The target is a peptidase S24/S26A/S26B/S26C domain-containing protein from Spirochaetota, possibly just one domain of it.

Target sequence: MEKETGFPSPAQGYEAKGIDLNELLIKNPAAMYFMEMASREMLMKGVFPESLLLVDRSRPPRPGALVVIRHCGEFLCREMRLRDRSVVFTNGEDEIVPEPDTEVFGTVSAVIRRL

Starting minibinder: DEEALEELAKFMSEEEMEEFIKFLEEMPEAVEKSPFLSDRMKERIQDILYSILWRFAKELIKRKKQ

Backbone model:
């Protein structure tokens, strides 16, 4: 809940009690993985340490999507971007140029952080 | 098919692969603008295009590192 100024009246009355988060967030259970974000590297993209990443391995990566990559032996969360006939992975400050062994593990479909 | 794309890439120069990637970068926008495709079909087609694009980008990276 990051609403500040200009959001709807609290008295609008939602049926939030009937929302099933598994149904809302998990479309392909067999391909979904949960990963905890330990790094501060994605703060510029709003992904904080201790956030839970829902990672969908059934979807190919797209430009603008958050992805989990395996790069130089590490799992990293980055945004995939197209750059002059190539692909880069960025956190908003730096760009990672993929190596031959760089793989996309999956696409981040949701980021969950307990406040 | 990932293996089929690797076999196809063997017959392409780096320049040809770069031009094909450029072509693939433009196709998803054209798909999005189609008045004849459902949103679901647009998404599926775009997924295929980006999957092919990523595969070719990886192959190009392999060649440049050799």
């Amino acid at each position: 809940m990051e609403k500040e100024t200009g959001f709807p009246s609290p008295a609008q009355g939602y049926e939030a009690k009937g929302i099933d988060l598994n149904e809302l967030l998990i479309k392909n259970p067999a391909a979904m993985y949960f990963m905890e974000m330990a790094s501060r590297e994605m703060l510029m993209k709003g992904v904080f340490p201790e956030s839970l990443l829902l990672v969908d391995r059934s979807r190919p990566p797209r430009p603008g999507a958050l992805v989990v990559i395996r790069h130089c032996g590490e799992f990293l969360c980055r945004e995939m971007r197209l750059r002059d006939r190539s692909v880069v992975f960025t956190n908003g400050e730096d760009e990672i140029v993929p190596e031959p062994d760089t793989e996309v593990f999956g696409t981040v479909s949701a980021v969950i952080r307990r406040l | 098919d990932e293996e089929a794309l690797e076999e196809l890439a063997k017959f392409m120069s780096e320049e040809e692969m770069e031009e094909f990637i450029k072509f693939l970068e433009e196709m998803p926008e054209a798909v999005e603008k189609s008045p004849f495709l459902s949103d679901r079909m647009k998404e599926r087609i775009q997924d295929i295009l980006y999957s092919i694009l990523w595969r070719f980008a990886k192959e190009l990276i392999k060649r440049k590192k050799q």

All structures and effects on binding described here come from a prediction model, and none has been measured.

The first variant carries E43D and comes out ahead in the prediction. Glu43, on the binder's third helix, forms a salt bridge with target Arg59 and a backbone hydrogen bond to target Arg62. Aspartate keeps both and adds a salt bridge to Arg62, so the shorter side chain may place its charge better between these loop arginines. Binder Ala57 also settles against target Val87. This becomes the working design.

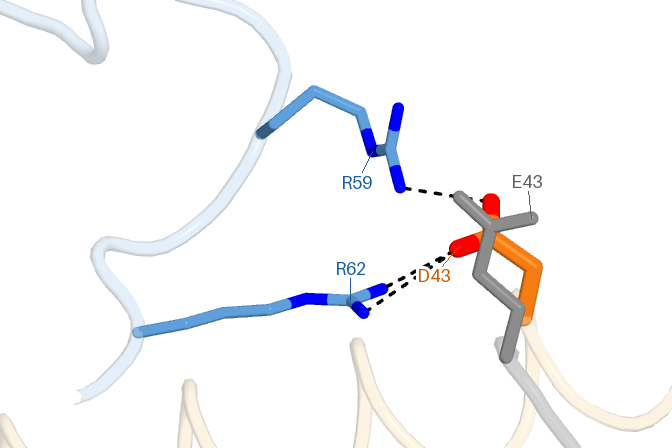
E43D beside target Arg59 and Arg62, with the old side chain in gray, the new one in orange and target residues in blue. The close-ups each come from a single predicted structure, whose polar contacts are dashed; the text goes by what most predictions agree on, which may be fewer bonds.

E25L, A57Y and K65A together outperform the working design in silico. On the second helix, Leu25 keeps the glutamate's contact with target Leu82, a more natural partner for a nonpolar side chain, and also lies against target Arg85. On the third, Tyr57 extends the alanine's contact with target Val87 to Ser86 and hydrogen-bonds to the Val87 backbone. Ala65 gives up the lysine's salt bridge to target Glu99 and only grazes Pro100, which binder Lys62 now contacts. Binder Glu18, Ile21 and Leu53 lose their target contacts. Better coverage of the target strand may outweigh these losses, though no substitution can be credited alone. All three are carried forward.

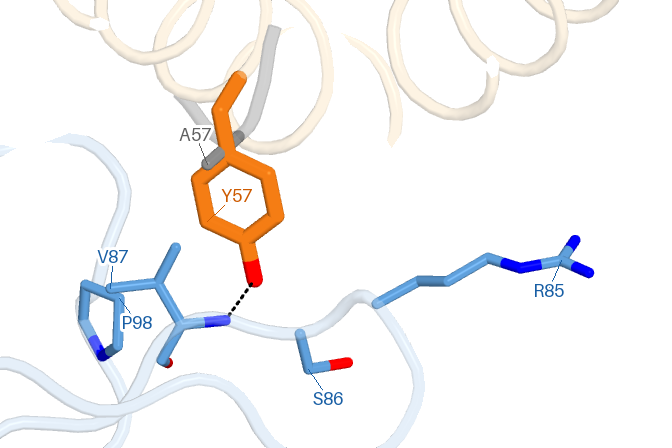
A57Y with target Arg85, Ser86, Val87 and Pro98.

With K22R, D47M and S51I, the binder is far less likely to bind, by the model. Binder Arg22 retains little of the lysine's contact with target Arg85. Met47 and Ile51 still rest on target Pro60, but methionine cannot make the salt bridges that Asp47 forms with target Arg59 and Arg62. Nearby, binder Asp43 loses its bridge to Arg59 and its backbone hydrogen bond to Arg62. Removing an acid from this basic loop is the likeliest cause, although the other substitutions may contribute. The working design stands.

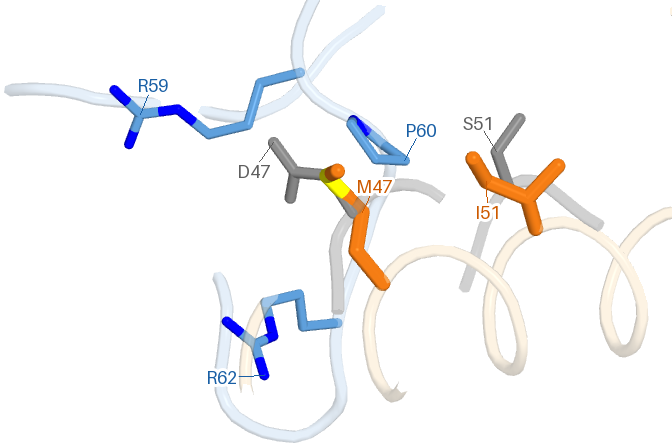
D47M and S51I with target Arg59, Pro60 and Arg62.

The pair K58M and I61V is expected to help. Toward the end of the third helix, Met58 trades the lysine's salt bridge with target Glu103 for contact with Pro100. The smaller Val61 stays on target Glu99 and Pro100 but leaves Pro98, which binder Trp54 now touches, and binder Ala65 moves onto Pro100. A proline ring offers a nonpolar surface, so a closer fit around this loop could explain the gain. Both substitutions join the working design.

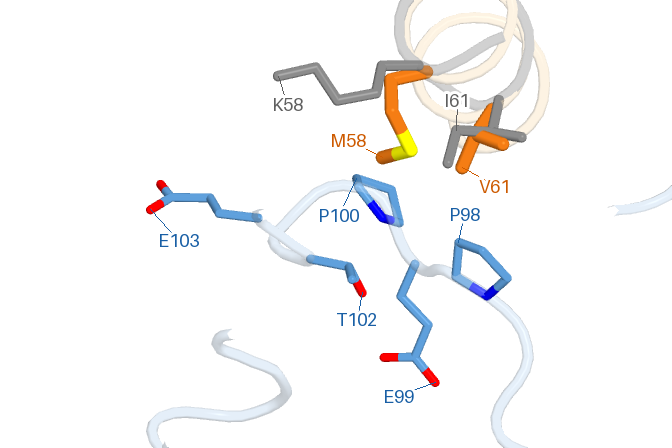
I61V and K58M with target Pro98, Glu99, Pro100, Thr102 and Glu103.

E26D leaves the prediction about level. Binder Glu26 has no lasting contact with the target, whereas Asp26 forms a salt bridge to target Arg85, and binder Lys22 gains a backbone hydrogen bond to that arginine. An exposed ion pair competes with water, which may be why it adds little. The substitution is not kept.

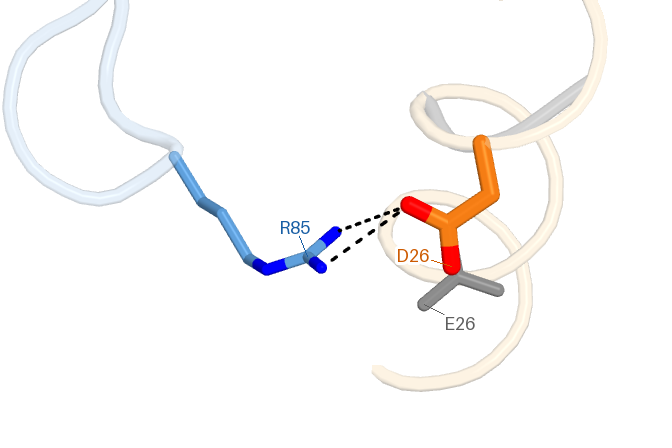
E26D beside target Arg85.

A variant combining W54G and Y57V falls far behind in the prediction. The model cannot place it on the target with confidence, so only the old contacts can be read. Binder Trp54 sits among target Pro61, Val87, Phe89, Pro98 and Val104, with Tyr57 next to it on Ser86 and Val87. Glycine would leave that hydrophobic patch uncovered and tends to weaken a helix, while valine cannot make the tyrosine's side-chain hydrogen bond. Losing the tryptophan probably matters most, but the two effects are not separated. The working design keeps both rings.

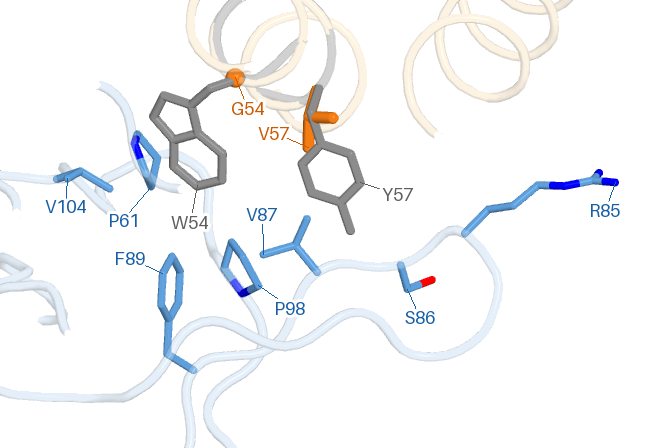
W54G and Y57V laid onto the earlier design's pose, with target Pro61, Arg85, Ser86, Val87, Phe89, Pro98 and Val104.

S51G is expected neither to help nor to hurt. Binder Ser51 rests on target Pro60; glycine hardly reaches it, and binder Tyr50 also loses touch with that proline. These contacts appear to contribute little. Ser51 stays.

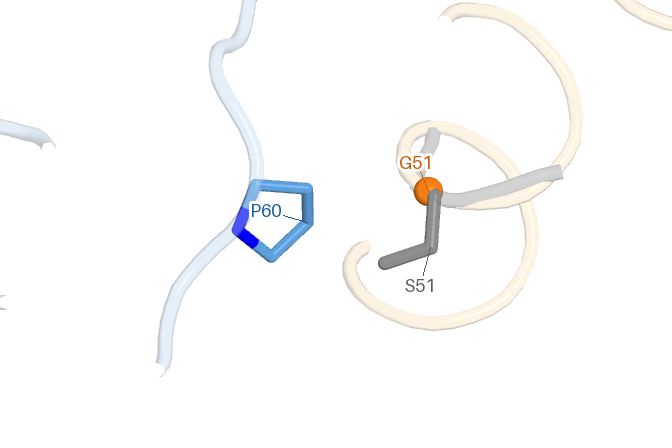
S51G beside target Pro60.

K62R performs about the same as the working design in silico. Like the lysine, the binder's new arginine lies against target Pro100, and it adds a hydrogen bond to that residue's backbone. The bond may simply replace one made with water. The variant is set aside.

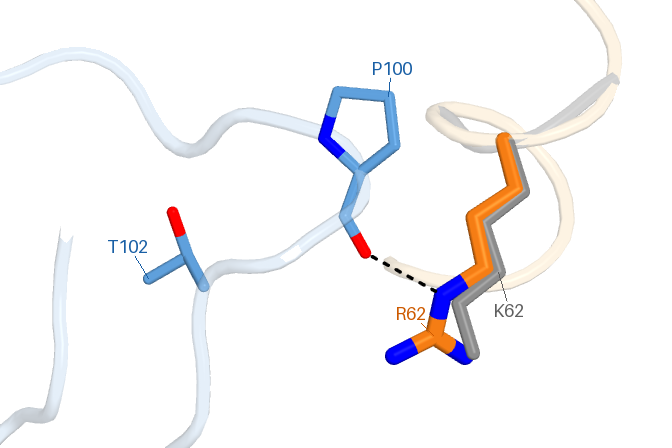
K62R with target Pro100 and Thr102.

L25K, D43N and Y50Q are together expected to hurt badly, and the model finds no reliable placement for the variant. In the working design, Leu25 lies on target Leu82 and Arg85, where a lysine would bring like charges together. Asn43 lacks the charge with which Asp43 pairs with target Arg59 and Arg62. Gln50 lacks the broad ring that Tyr50 lays across target Pro60, Arg62 and Pro63. Any of these could be costly, and none is kept.

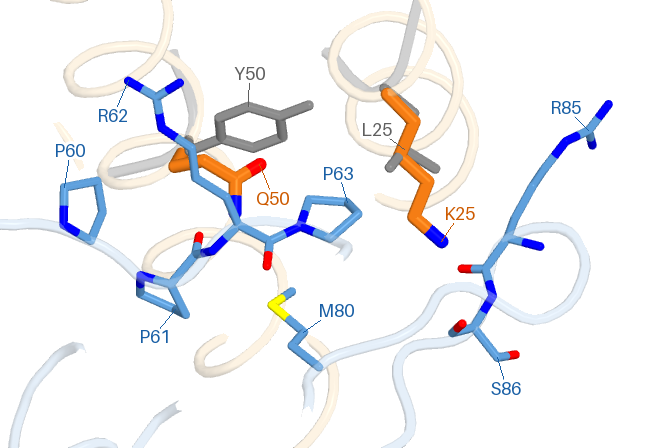
Y50Q and L25K laid onto the earlier design's pose, with target Pro60, Pro61, Arg62, Pro63, Met80, Arg85 and Ser86.

With K10R, the binder is about as likely to bind as before, by the model. This position on the first helix makes no regular contact with the target as either residue, and the charge is unchanged. Lys10 remains.

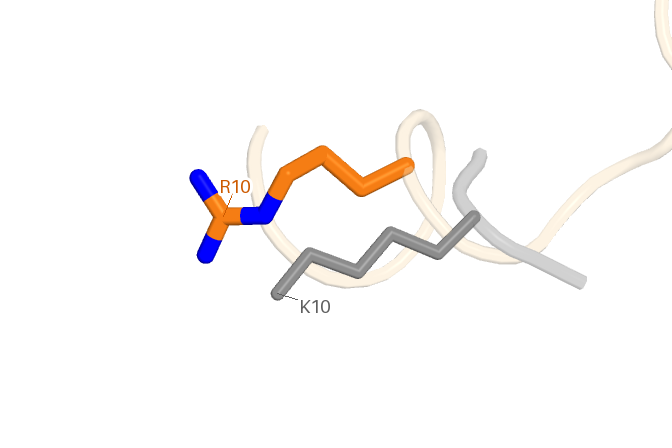
K10R, with no target residue near enough to draw.

The variant with L53F and R63K outperforms the working design in silico. Binder Leu53 has no consistent contact at this stage, but the larger Phe53 reaches target Val87, and the adjacent Trp54 gains contact with target Met80. Binder position 63 stays clear of the target as arginine or lysine. The phenylalanine is therefore the more plausible source of the gain, perhaps by filling out the hydrophobic cluster, though it is not tested alone. Both substitutions are carried forward.

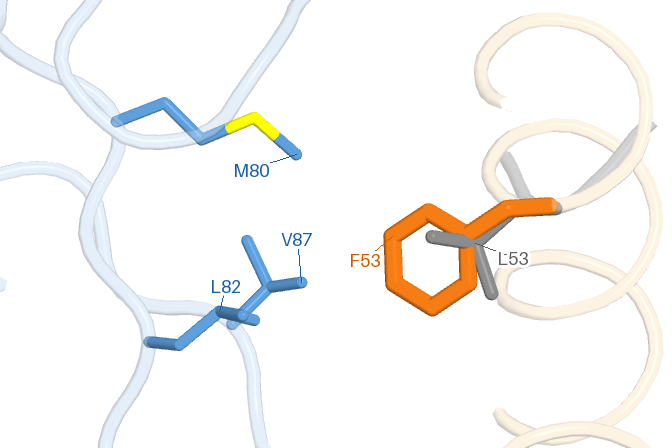
L53F with target Met80, Leu82 and Val87.

E7R, Q46V and K62R come out level with this new working design in the prediction. Binder position 7 is away from the interface. Val46 replaces the glutamine's hydrogen bond to target Arg62 with nonpolar contact, and the binder's own Arg62 again bonds to the backbone of target Pro100. Binder Met58 picks up target Thr102, while Trp54 loses Met80. These exchanges bring no net benefit and are not adopted.

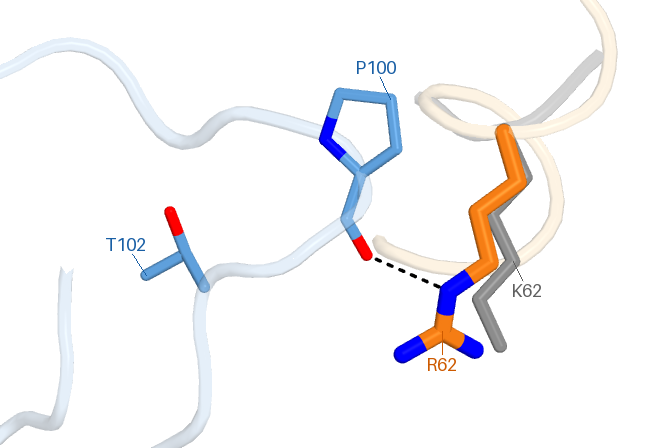
K62R with target Pro100 and Thr102.

D1N with V61I is expected to make little difference. The binder's first residue does not engage the target in either form. Restored Ile61 touches target Glu99 and Pro100 just as valine does, although binder Ala65 slips off Pro100. Either branched side chain seems to fit, and the working design is unchanged.

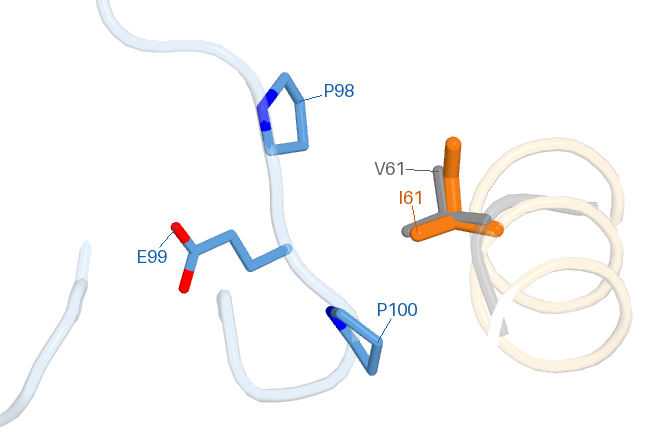
V61I with target Pro98, Glu99 and Pro100.

Q46V on its own matches the working design in silico. Binder Val46 leans on target Arg62 where the glutamine makes a hydrogen bond. Arginine has a hydrocarbon stem as well as a charged tip, which may let it accept either partner. Gln46 is retained.

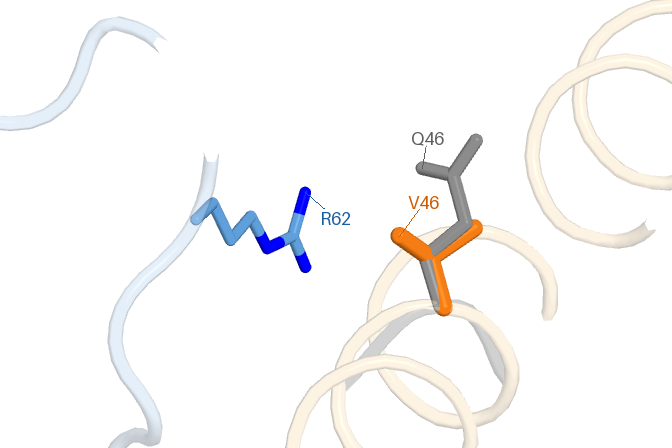
Q46V beside target Arg62.

K62R alone, now in the presence of binder Phe53, makes binding no more or less likely, by the model. The hydrogen bond to the backbone of target Pro100 returns without an evident benefit, so the binder keeps Lys62.

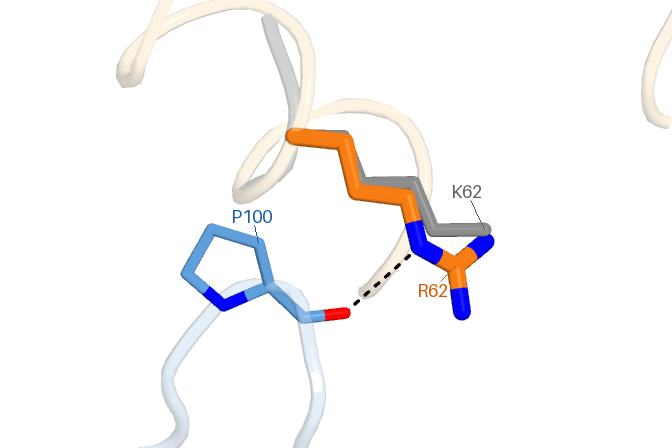
K62R beside target Pro100.

E19A comes out even in the prediction. Neither residue at this second-helix position holds a contact with the target, and the lost charge appears unimportant. It is not carried forward.

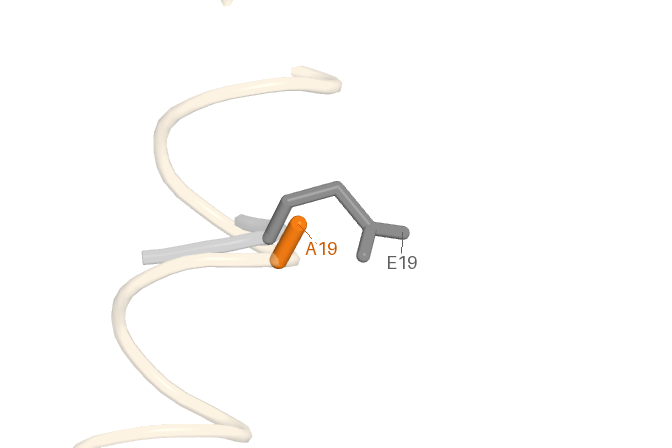
E19A, with no target residue within drawing range.

Combining E6K and M17L gives similar performance in silico. Both positions, on the binder's first and second helices respectively, stay off the interface, which probably explains why even a charge reversal is tolerated. Neither substitution is kept.

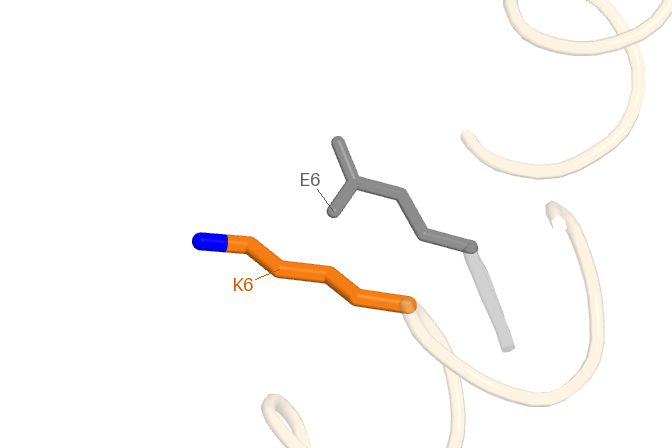
E6K, with no nearby target residue to show.

E26D and K62R together are expected to have little effect. Each repeats its earlier interaction: binder Asp26 pairs with target Arg85, and binder Arg62 bonds to the backbone of target Pro100. Even combined, these peripheral polar contacts do not displace the working design.

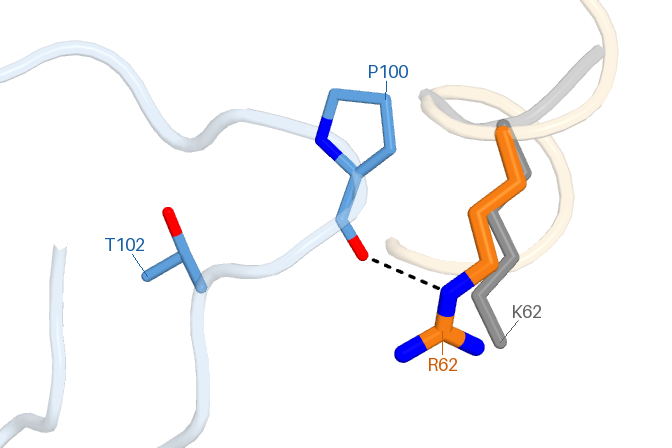
K62R with target Pro100 and Thr102.

The reversion M58K comes out neither ahead nor behind in the prediction. Binder Lys58 recovers its salt bridge to target Glu103 and gives up the methionine's contact with Pro100. Binder Val61 gains target Pro98, while Lys62 leaves Pro100. Since undoing either K58M or I61V costs little, their earlier joint gain cannot be assigned to one of them. Met58 stays.

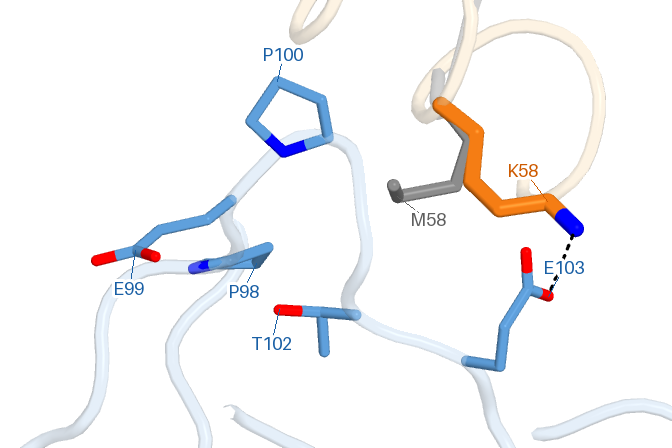
M58K with target Pro98, Glu99, Pro100, Thr102 and Glu103.

The best design overall carries E25L, E43D, L53F, A57Y, K58M, I61V, R63K and K65A. It comes out far ahead of the starting binder in the prediction, with a confidently modelled interface.

Final sequence: DEEALEELAKFMSEEEMEEFIKFLLEMPEAVEKSPFLSDRMKDRIQDILYSIFWRFYMELVKKKAQ

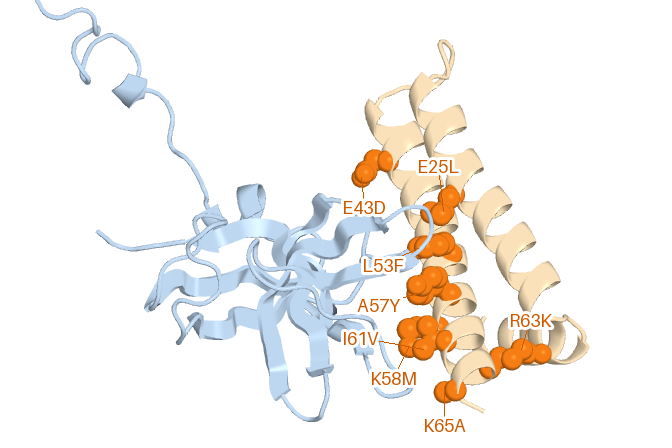
The whole final complex, with the target in pale blue, the binder in pale orange and side chains that differ from the start as orange spheres.

Against this target, the predictions favor a helix that presents aromatic side chains to the hydrophobic patch and acids to the arginine loop. Binder Trp54 is central, touching target Pro61, Met80, Val87, Phe89, Pro98 and Val104. Phe53 and Tyr57 flank it on target Val87, with the tyrosine also bonding to the backbone. Binder Asp43 and Asp47 pair with target Arg59 and Arg62, and aspartate does better than glutamate at 43. Binder Tyr50 covers the same loop, while nonpolar Leu25 meets target Leu82 and Arg85.

The edges are more permissive in the model. The binder accepts glutamine or valine at 46, serine or glycine at 51, methionine or lysine at 58, valine or isoleucine at 61, and lysine or arginine at 62. Extra polar bonds to target Arg85 or Pro100 bring no clear predicted gain, nor do the substitutions tried on the first helix. The changes to avoid, each seen only in combination with others, are removing the charge at binder 43 or 47, replacing the rings at 50, 54 or 57, and putting a positive charge at 25.